Swapping residues in an antibody Fv against an archaeal PIN domain protein

The target is a PIN domain-containing protein from Archaea.

Target sequence: MGMVMSSQAYIIDPTVLLLYFIGNEDAKTVVENIIEEHAYGYILEPMLVELFQKMVEYFGYTVASSRLEAIKNSNIRLINVDFELIRDAGRIKASNPSMPMVYAYMIALAKKFNATIVTADTRFRVSNINIKIEYINIE

Starting Fv, with heavy chain (HC) and light chain (LC) each numbered sequentially: VH: EVQLVESGGGLVQPGRSLRLSCAASGFTFSNYVMHWVRQVPGKGLEWVSGIYPNSGAKGYVKSVKGRFTISRDNAKNSLYLQMNSLRAEDTALYYCVKDGSVGWFKKGFTSWGQGTLVTVSS VL: DIQMTQSPSTLSASVGDRVTITCRASQSIDDNLAWYQQKPGKAPKFLIYKASNLERGTPSRFSGSGDGTEFSLTISSLQPDDFATYYCLEVNSYPYTFGQGTKVEIK

Folding the sequences together gives this model.
């Protein structure tokens, strides 16, 4: 019998990475599984702007830069916006007009990669779309 | 259990200085934004100042900017407020406050000390 | 700066009454609003975060609602322990701003 690893895939909200760096246990479990190659992890690359801003506010520029570089060099895959993703996210937002654009992109990515969205943002909710969302408790 | 214990209040004349201290325990102090909030006895609450855990980023209400300096010592789990050029309108009970917020998740002031009274009077 | 206007300033009520306190922001704060209860001689007690989420230990008779500029705190059936002053706080942007308070007192 060969070892067949059931690969969990995540679309990572930057809130989870910030919680990881602060030492949140639930965020550590998810992020360390990705770093240790027990799961796949994807993040929409433009969202790293907001992560960097928050890391500078909390940790200062030097530490924030080092952590951003660590993310770049990790197993976390950085996903660019292309026209296919724009179309897919646009379709989702047309059906959910009040949804923030970023949520629509993350949902489109979750569908593309058959992945679970992992987030600490409890406002990230969808009632009419069949995707998995895992919420990180900030406690 | 989160505990915040303020000290350093007292009676001072206008134009003088005081330094407030807050000893924190029961949480990882170096992970949280900390604040000072004041309340004139029998009146409402006013946010005075806040400081980020490690970056040194800080803010102040307009009426104290340039006169008050917030600081923290994470090794001692301590928050400070240096209050210079004190005015009668600075008379208040000063609370040390833990911000429960983490990044984008804005929660609010989840834990409060009992306050230290500053009276500025000639 | 965001201005928070809280109403009423004072509210007289009896045990068992449903009471509602409102807070209005001068600009949108999304759901970045907290509610506090304060009794004389005590520090404020944290009740509600993100407009509608009860903090651990807050009795279920408390509820919060609102998004944008209009918010409310409701006590479904007022209890003797609920006579206090209530404050809203916006945590959207610095400087953070409290409402002026609502004193709930026995009728």
């Amino acid at each position: 019998m060969g070892m067949v690893m059931s690969s969990q895939a995540y679309i990572i909200d930057p809130t989870v990475l910030l919680l990881y760096f602060i030492g949140n246990e639930d965020a550590k479990t998810v992020v360390e599984n990705i770093i240790e190659e027990h799961a796949y992890g994807y993040i929409l690359e433009p969202m790293l702007v907001e992560l960097f801003q928050k890391m500078v506010e909390y940790f200062g520029y030097t530490v924030a830069s080092s952590r951003l570089e660590a993310i770049k060099n990790s197993n976390i895959r950085l996903i660019n916006v292309d026209f296919e993703l724009i179309r897919d996210a646009g379709r989702i937002k047309a059906s959910n007009p009040s949804m923030p654009m970023v949520y629509a992109y993350m949902i489109a990515l979750a569908k593309k990669f058959n992945a679970t969205i992992v987030t600490a943002d409890t406002r990230f909710r969808v009632s009419n779309i069949n995707i998995k969302i895992e919420y990180i408790n900030i406690e | 259990e989160v505990q915040l214990v303020e000290s350093g209040g007292g009676l001072v004349q206008p134009g003088r200085s005081l330094r407030l201290s807050c000893a924190a325990s029961g949480f990882t102090f170096s992970n949280y934004v900390m604040h000072w909030v004041r309340q004139v006895p029998g009146k409402g609450l006013e946010w005075v100042s806040g400081i980020y855990p490690n970056s040194g980023a800080k803010g102040y209400v307009k009426s104290v900017k340039g006169r008050f300096t917030i600081s923290r010592d994470n090794a001692k789990n301590s928050l400070y407020l240096q209050m210079n050029s004190l005015r009668a309108e600075d008379t208040a009970l000063y609370y040390c406050v833990k911000d429960g917020s983490v990044g984008w998740f804005k929660k609010g002031f989840t834990s409060w000390g009992q306050g230290t009274l500053v009276t500025v009077s000639s | 700066d965001i201005q928070m206007t809280q109403s009423p300033s004072t509210l007289s009520a009896s045990v068992g009454d449903r009471v509602t306190i409102t807070c209005r922001a001068s600009q949108s704060i999304d759901d970045n609003l907290a509610w506090y209860q304060q009794k004389p001689g005590k520090a404020p007690k944290f009740l509600i975060y993100k407009a509608s989420n009860l903090e651990r230990g807050t009795p279920s008779r408390f509820s919060g609602s609102g998004d944008g500029t209009e918010f409310s705190l409701t006590i479904s059936s007022l209890q003797p322990d609920d006579f206090a002053t209530y404050y809203c706080l916006e945590v959207n942007s610095y400087p953070y701003t409290f409402g002026q308070g609502t004193k709930v007192e026995i009728k």

All structures and outcomes here are computed predictions rather than measurements, and real binding may differ.

Is HC S55M a gain, a loss or a wash?

Prediction: A loss. Neither this design nor the starting Fv can be placed reliably on the target, so contacts cannot explain this CDR-H2 result. The starting Fv remains the parent, the best design so far.

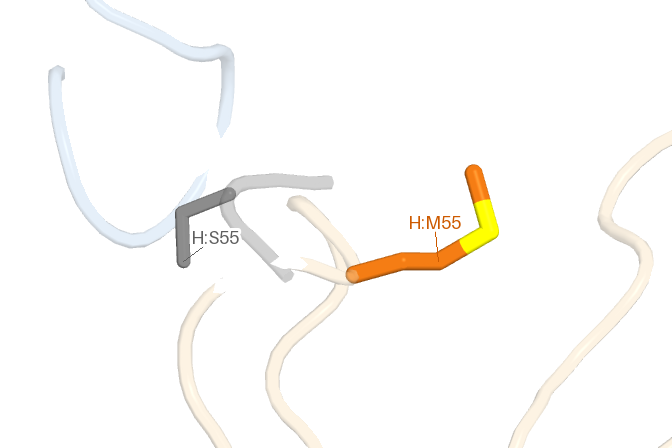
HC S55M, with the old binder laid onto the new pose, the old side chain gray and the new one orange; target residues, blue in close-ups, are too distant to draw. Throughout, dashed lines are the polar contacts of just the one model drawn; the description keeps to bonds found in a majority of the models.

True or false: HC F105L binds less tightly than the parent?

Prediction: False; it is expected to bind far more tightly. The Fv now has a credible docked position, with this CDR-H3 leucine against target T15, L19, A120 and I138. Leucine may fit that largely nonpolar patch more easily than a bulky ring does. This design becomes the parent.

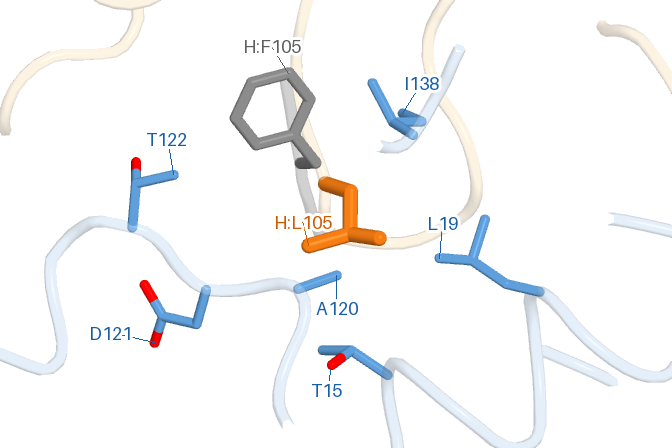
HC F105L with target T15, L19, A120 and I138.

What is the verdict on HC Y32W with HC N54M?

Prediction: Beneficial. In CDR-H1, tryptophan rests against target I22, which tyrosine only grazed. In CDR-H2, methionine gives up asparagine's side-chain hydrogen bond to target Y58 but keeps the backbone one and the contact with target F59. HC S55 gains a backbone bond to target Y58, while HC V102 leaves target I138. Better nonpolar coverage may explain the gain, though neither swap can be credited alone. Both carry forward.

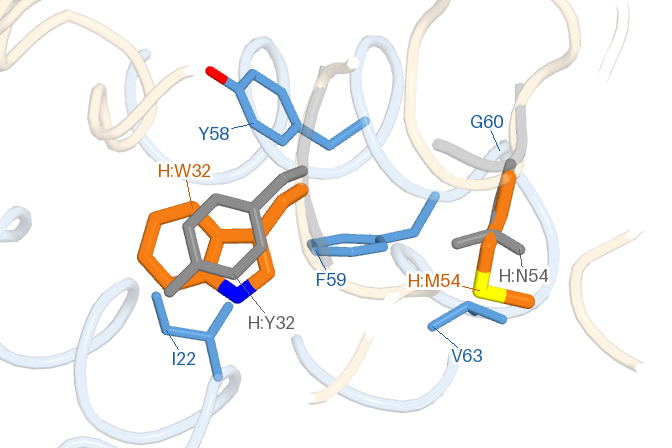
HC Y32W and N54M with target I22, Y58, F59 and V63.

Should HC S55P be a priority when choosing binders to make?

Prediction: No; modelled binding falls sharply. Serine hydrogen-bonds to the backbone of target E57, and its own backbone bonds to that of target Y58. Proline, which lacks both a hydroxyl and a backbone NH, holds no lasting contact. The parent stays.

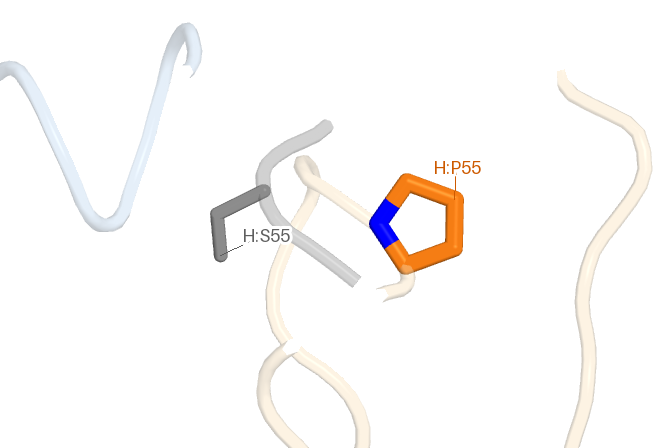
HC S55P, with the old binder laid onto the new pose and no target residue near enough to draw.

What do HC Y52L and HC W104Q together do to binding?

Prediction: They severely impair it. In the parent, HC Y52 lies against target E57 and Y58, while HC W104 spans target P14, T15, E50, L51 and K54. With both rings gone, no dependable binding position emerges. Lost packing surface is the likely cause, but each swap's share is unknown. Neither is kept.

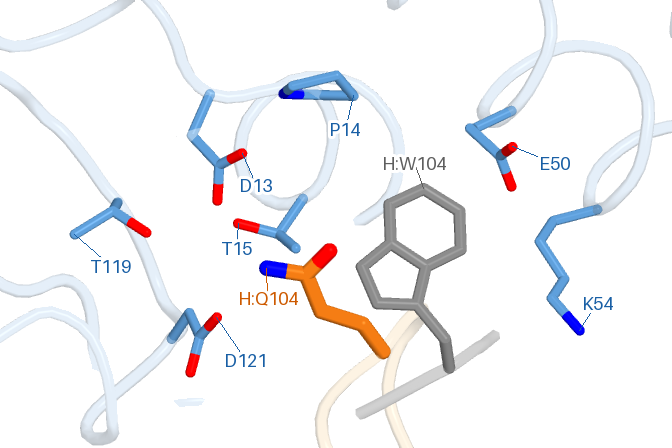
HC W104Q laid onto the earlier pose, with target P14, T15, E50 and K54.

Quick check on HC S55G: gain, loss or wash?

Prediction: A large loss. Glycine merely brushes target Y58, and both of serine's hydrogen bonds vanish. HC W32 also leaves target I22, HC P53 leaves target F59, and target R123 loses its salt bridge with LC D67 while nearing the like-charged LC K50. A looser loop may let the whole Fv shift. Serine stays.

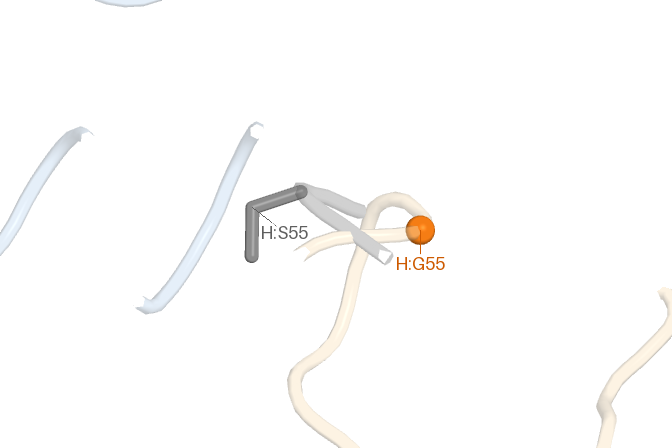
HC S55G, with the old binder laid onto the new pose and no target residue within drawing range.

What is the verdict on HC P53T with LC D31E?

Prediction: Detrimental. Proline touches target Y58 and F59; threonine adds a hydrogen bond to the backbone of the first but loses the second. In CDR-L1, glutamate keeps aspartate's salt bridge to target R123 without its packing. HC W32 also parts from target I22, and LC D67 from target R123. The new bond apparently cannot cover these losses, and the parent stands.

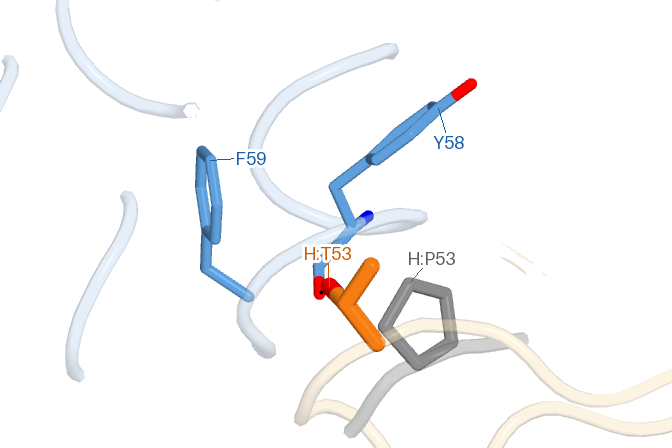
HC P53T with target Y58 and F59.

Does HC G100V deserve priority?

Prediction: No; computed binding drops steeply. This CDR-H3 glycine only skims target I138, whereas valine presses against target I138 and E139. HC S101 gains a hydrogen bond to target Y58 and HC K107 a salt bridge to target E139, although HC P53 loses target F59. These contacts do not explain such a drop; perhaps the loop needs glycine's backbone freedom. Glycine stays.

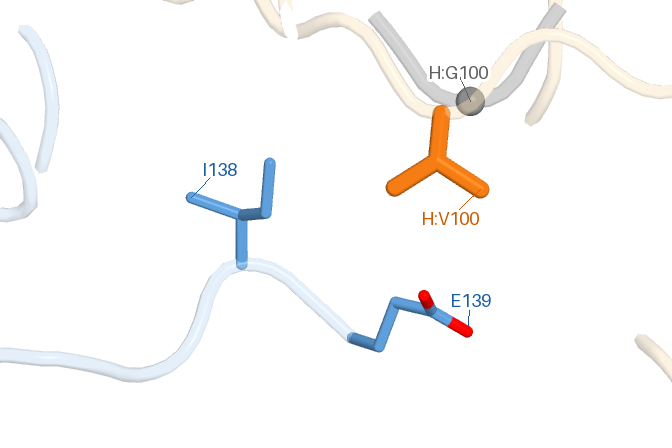
HC G100V with target I138 and E139.

How does HC S55N affect binding?

Prediction: It greatly weakens it. Asparagine is polar, yet it reproduces neither of serine's bonds to target E57 and Y58, and HC P53 slips off target F59. Alongside proline and glycine, this suggests that the site favors a hydroxyl on a short side chain. The parent is unchanged.

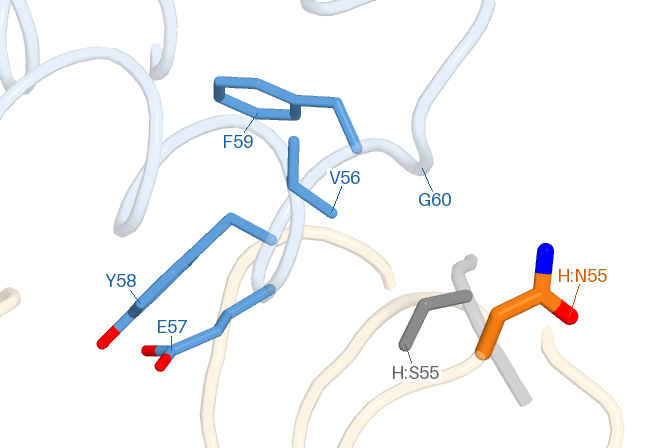
HC S55N with target V56 through G60.

HC M54R with HC L105E: gain, loss or wash?

Prediction: A large loss. The Fv no longer docks convincingly. In the parent, methionine lies against target F59 and leucine against target T15, A120 and I138. Burying charges on these mostly nonpolar surfaces is probably costly, though the two effects cannot be separated. Both swaps are dropped.

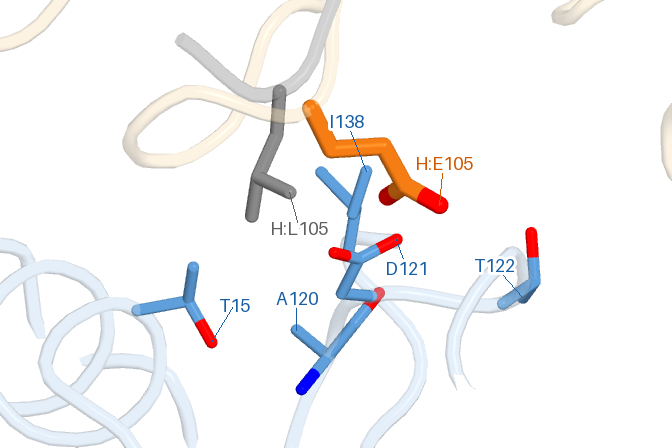
HC L105E laid onto the earlier pose, with target T15, A120, D121 and I138.

True or false: the design with LC D30R and LC D31Y binds less tightly than the parent?

Prediction: True; modelled binding is weaker. LC D30 only grazed target R123, and arginine finds no stable partner. Tyrosine still touches target R123, but the salt bridges from LC D31 and D67 disappear, as does the contact of HC P53 with target F59. New polar links from LC K50 and S52 to target R123, and from LC K50 to target D121, seem not to compensate. Both aspartates stay.

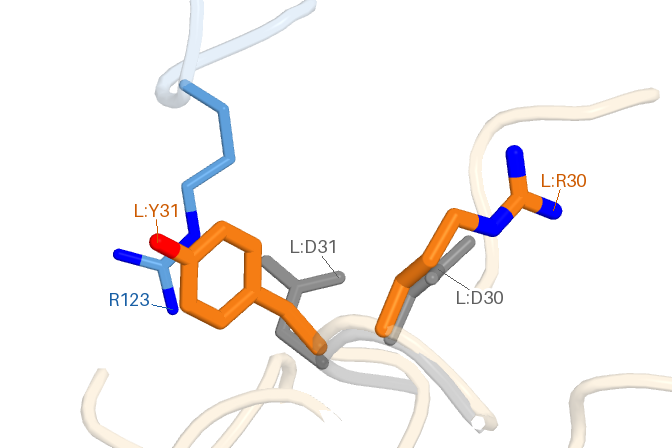
LC D30R and D31Y with target R123.

What is the verdict on HC A57K?

Prediction: Beneficial. Alanine at this CDR-H2 position makes no consistent contact, while lysine reaches target E57, lies along it and forms a salt bridge. Its length and complementary charge plausibly account for the gain. This design becomes the parent.

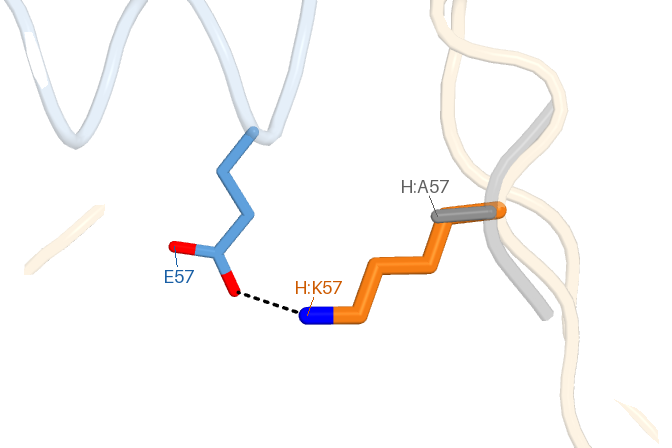
HC A57K with target E57.

Should HC S55T with HC L105F move up the list of binders to make?

Prediction: No; expected binding falls. Threonine keeps the hydrogen bond to the backbone of target E57, but trades the backbone bond to target Y58 for packing against that residue and target F59. Phenylalanine touches the same target residues as leucine. Extra bulk at either site could be responsible, and the contacts do not settle which. The parent stays.

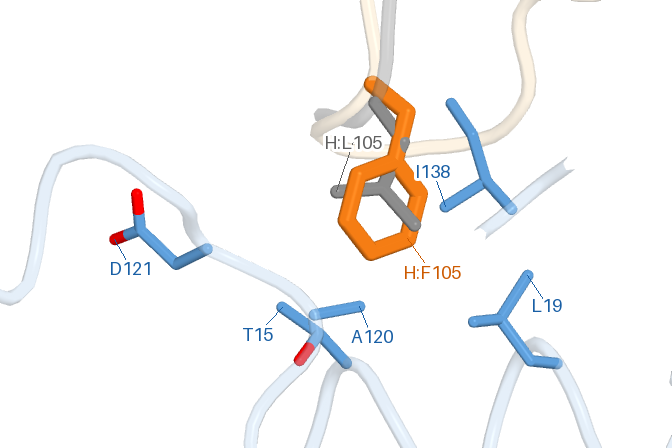
HC L105F with target T15, L19, A120 and I138.

What does LC R56Q do to binding?

Prediction: It leaves it roughly unchanged. Glutamine loses this CDR-L2 arginine's salt bridge to target E139, and HC V102 loses touch with target L19. The bridge seems to add little, perhaps because target E139 ends the chain and may be mobile. The swap is not carried forward.

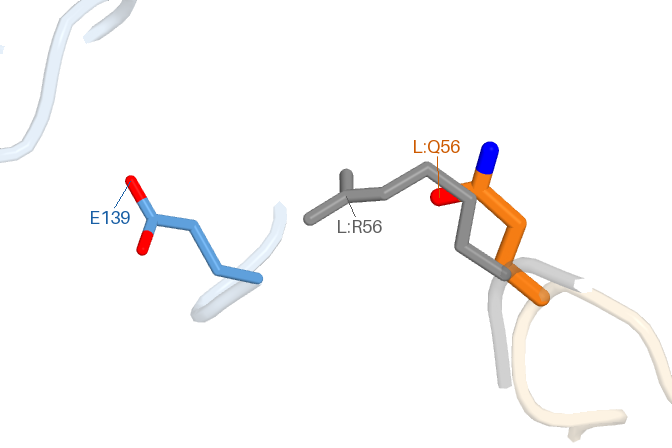
LC R56Q with target E139.

Is HC Y52E a gain, a loss or a wash?

Prediction: A large loss. Tyrosine hydrogen-bonds to target E57 and lies against both it and target Y58; with glutamate, no reliable complex emerges. Removing the ring and putting an acid beside target E57 probably both hurt. Tyrosine stays.

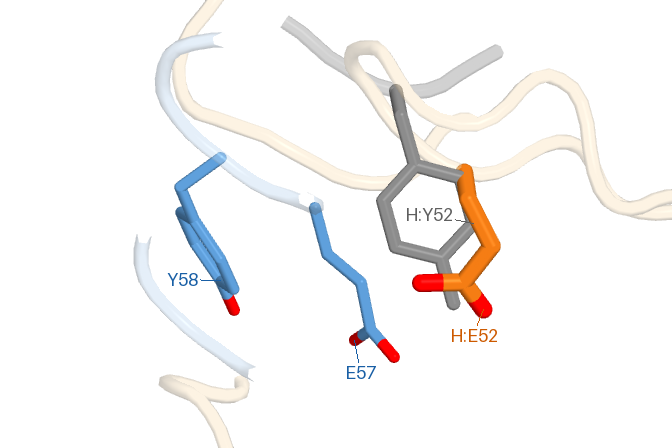
HC Y52E with target E57 and Y58.

The best design overall carries HC Y32W, N54M, A57K and F105L. It has a confidently modelled interface and is predicted to bind far better than the starting Fv.

Final sequence: VH: EVQLVESGGGLVQPGRSLRLSCAASGFTFSNWVMHWVRQVPGKGLEWVSGIYPMSGKKGYVKSVKGRFTISRDNAKNSLYLQMNSLRAEDTALYYCVKDGSVGWLKKGFTSWGQGTLVTVSS VL: DIQMTQSPSTLSASVGDRVTITCRASQSIDDNLAWYQQKPGKAPKFLIYKASNLERGTPSRFSGSGDGTEFSLTISSLQPDDFATYYCLEVNSYPYTFGQGTKVEIK

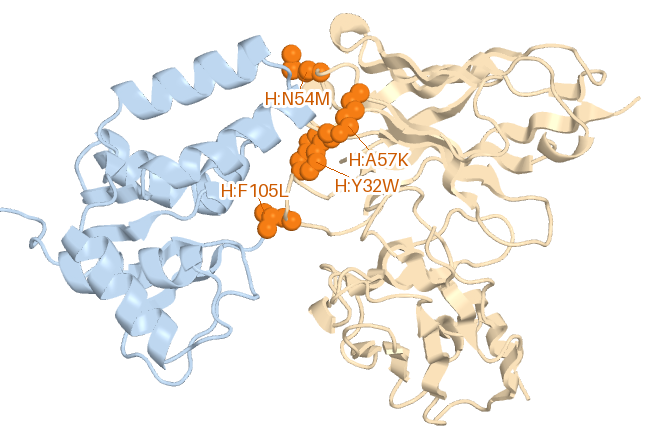
The final complex, with the target pale blue, the binder pale orange and side chains that differ from the start as orange spheres.

Against this target, the predictions favor an interface carried by the heavy chain. In CDR-H3, that means nonpolar side chains: leucine at HC 105 against target T15, L19, A120 and I138, with a broad tryptophan at HC 104 and valine at HC 102 covering neighboring surface. HC 100 does better as glycine than as valine.

Around target E57, Y58 and F59, they favor tyrosine at HC 52, a small hydrogen-bonding serine at HC 55 and a positive lysine at HC 57. Proline at HC 53, methionine at HC 54, tryptophan at HC 32 against target I22, and the CDR-L1 aspartates also look useful, though only paired swaps support them.

The predictions argue against replacing HC S55, placing an acid beside target E57, or putting charge on the nonpolar patches. They also caution against judging a swap by contacts alone, since a design can gain contacts and fare far worse, or shed a salt bridge with little change.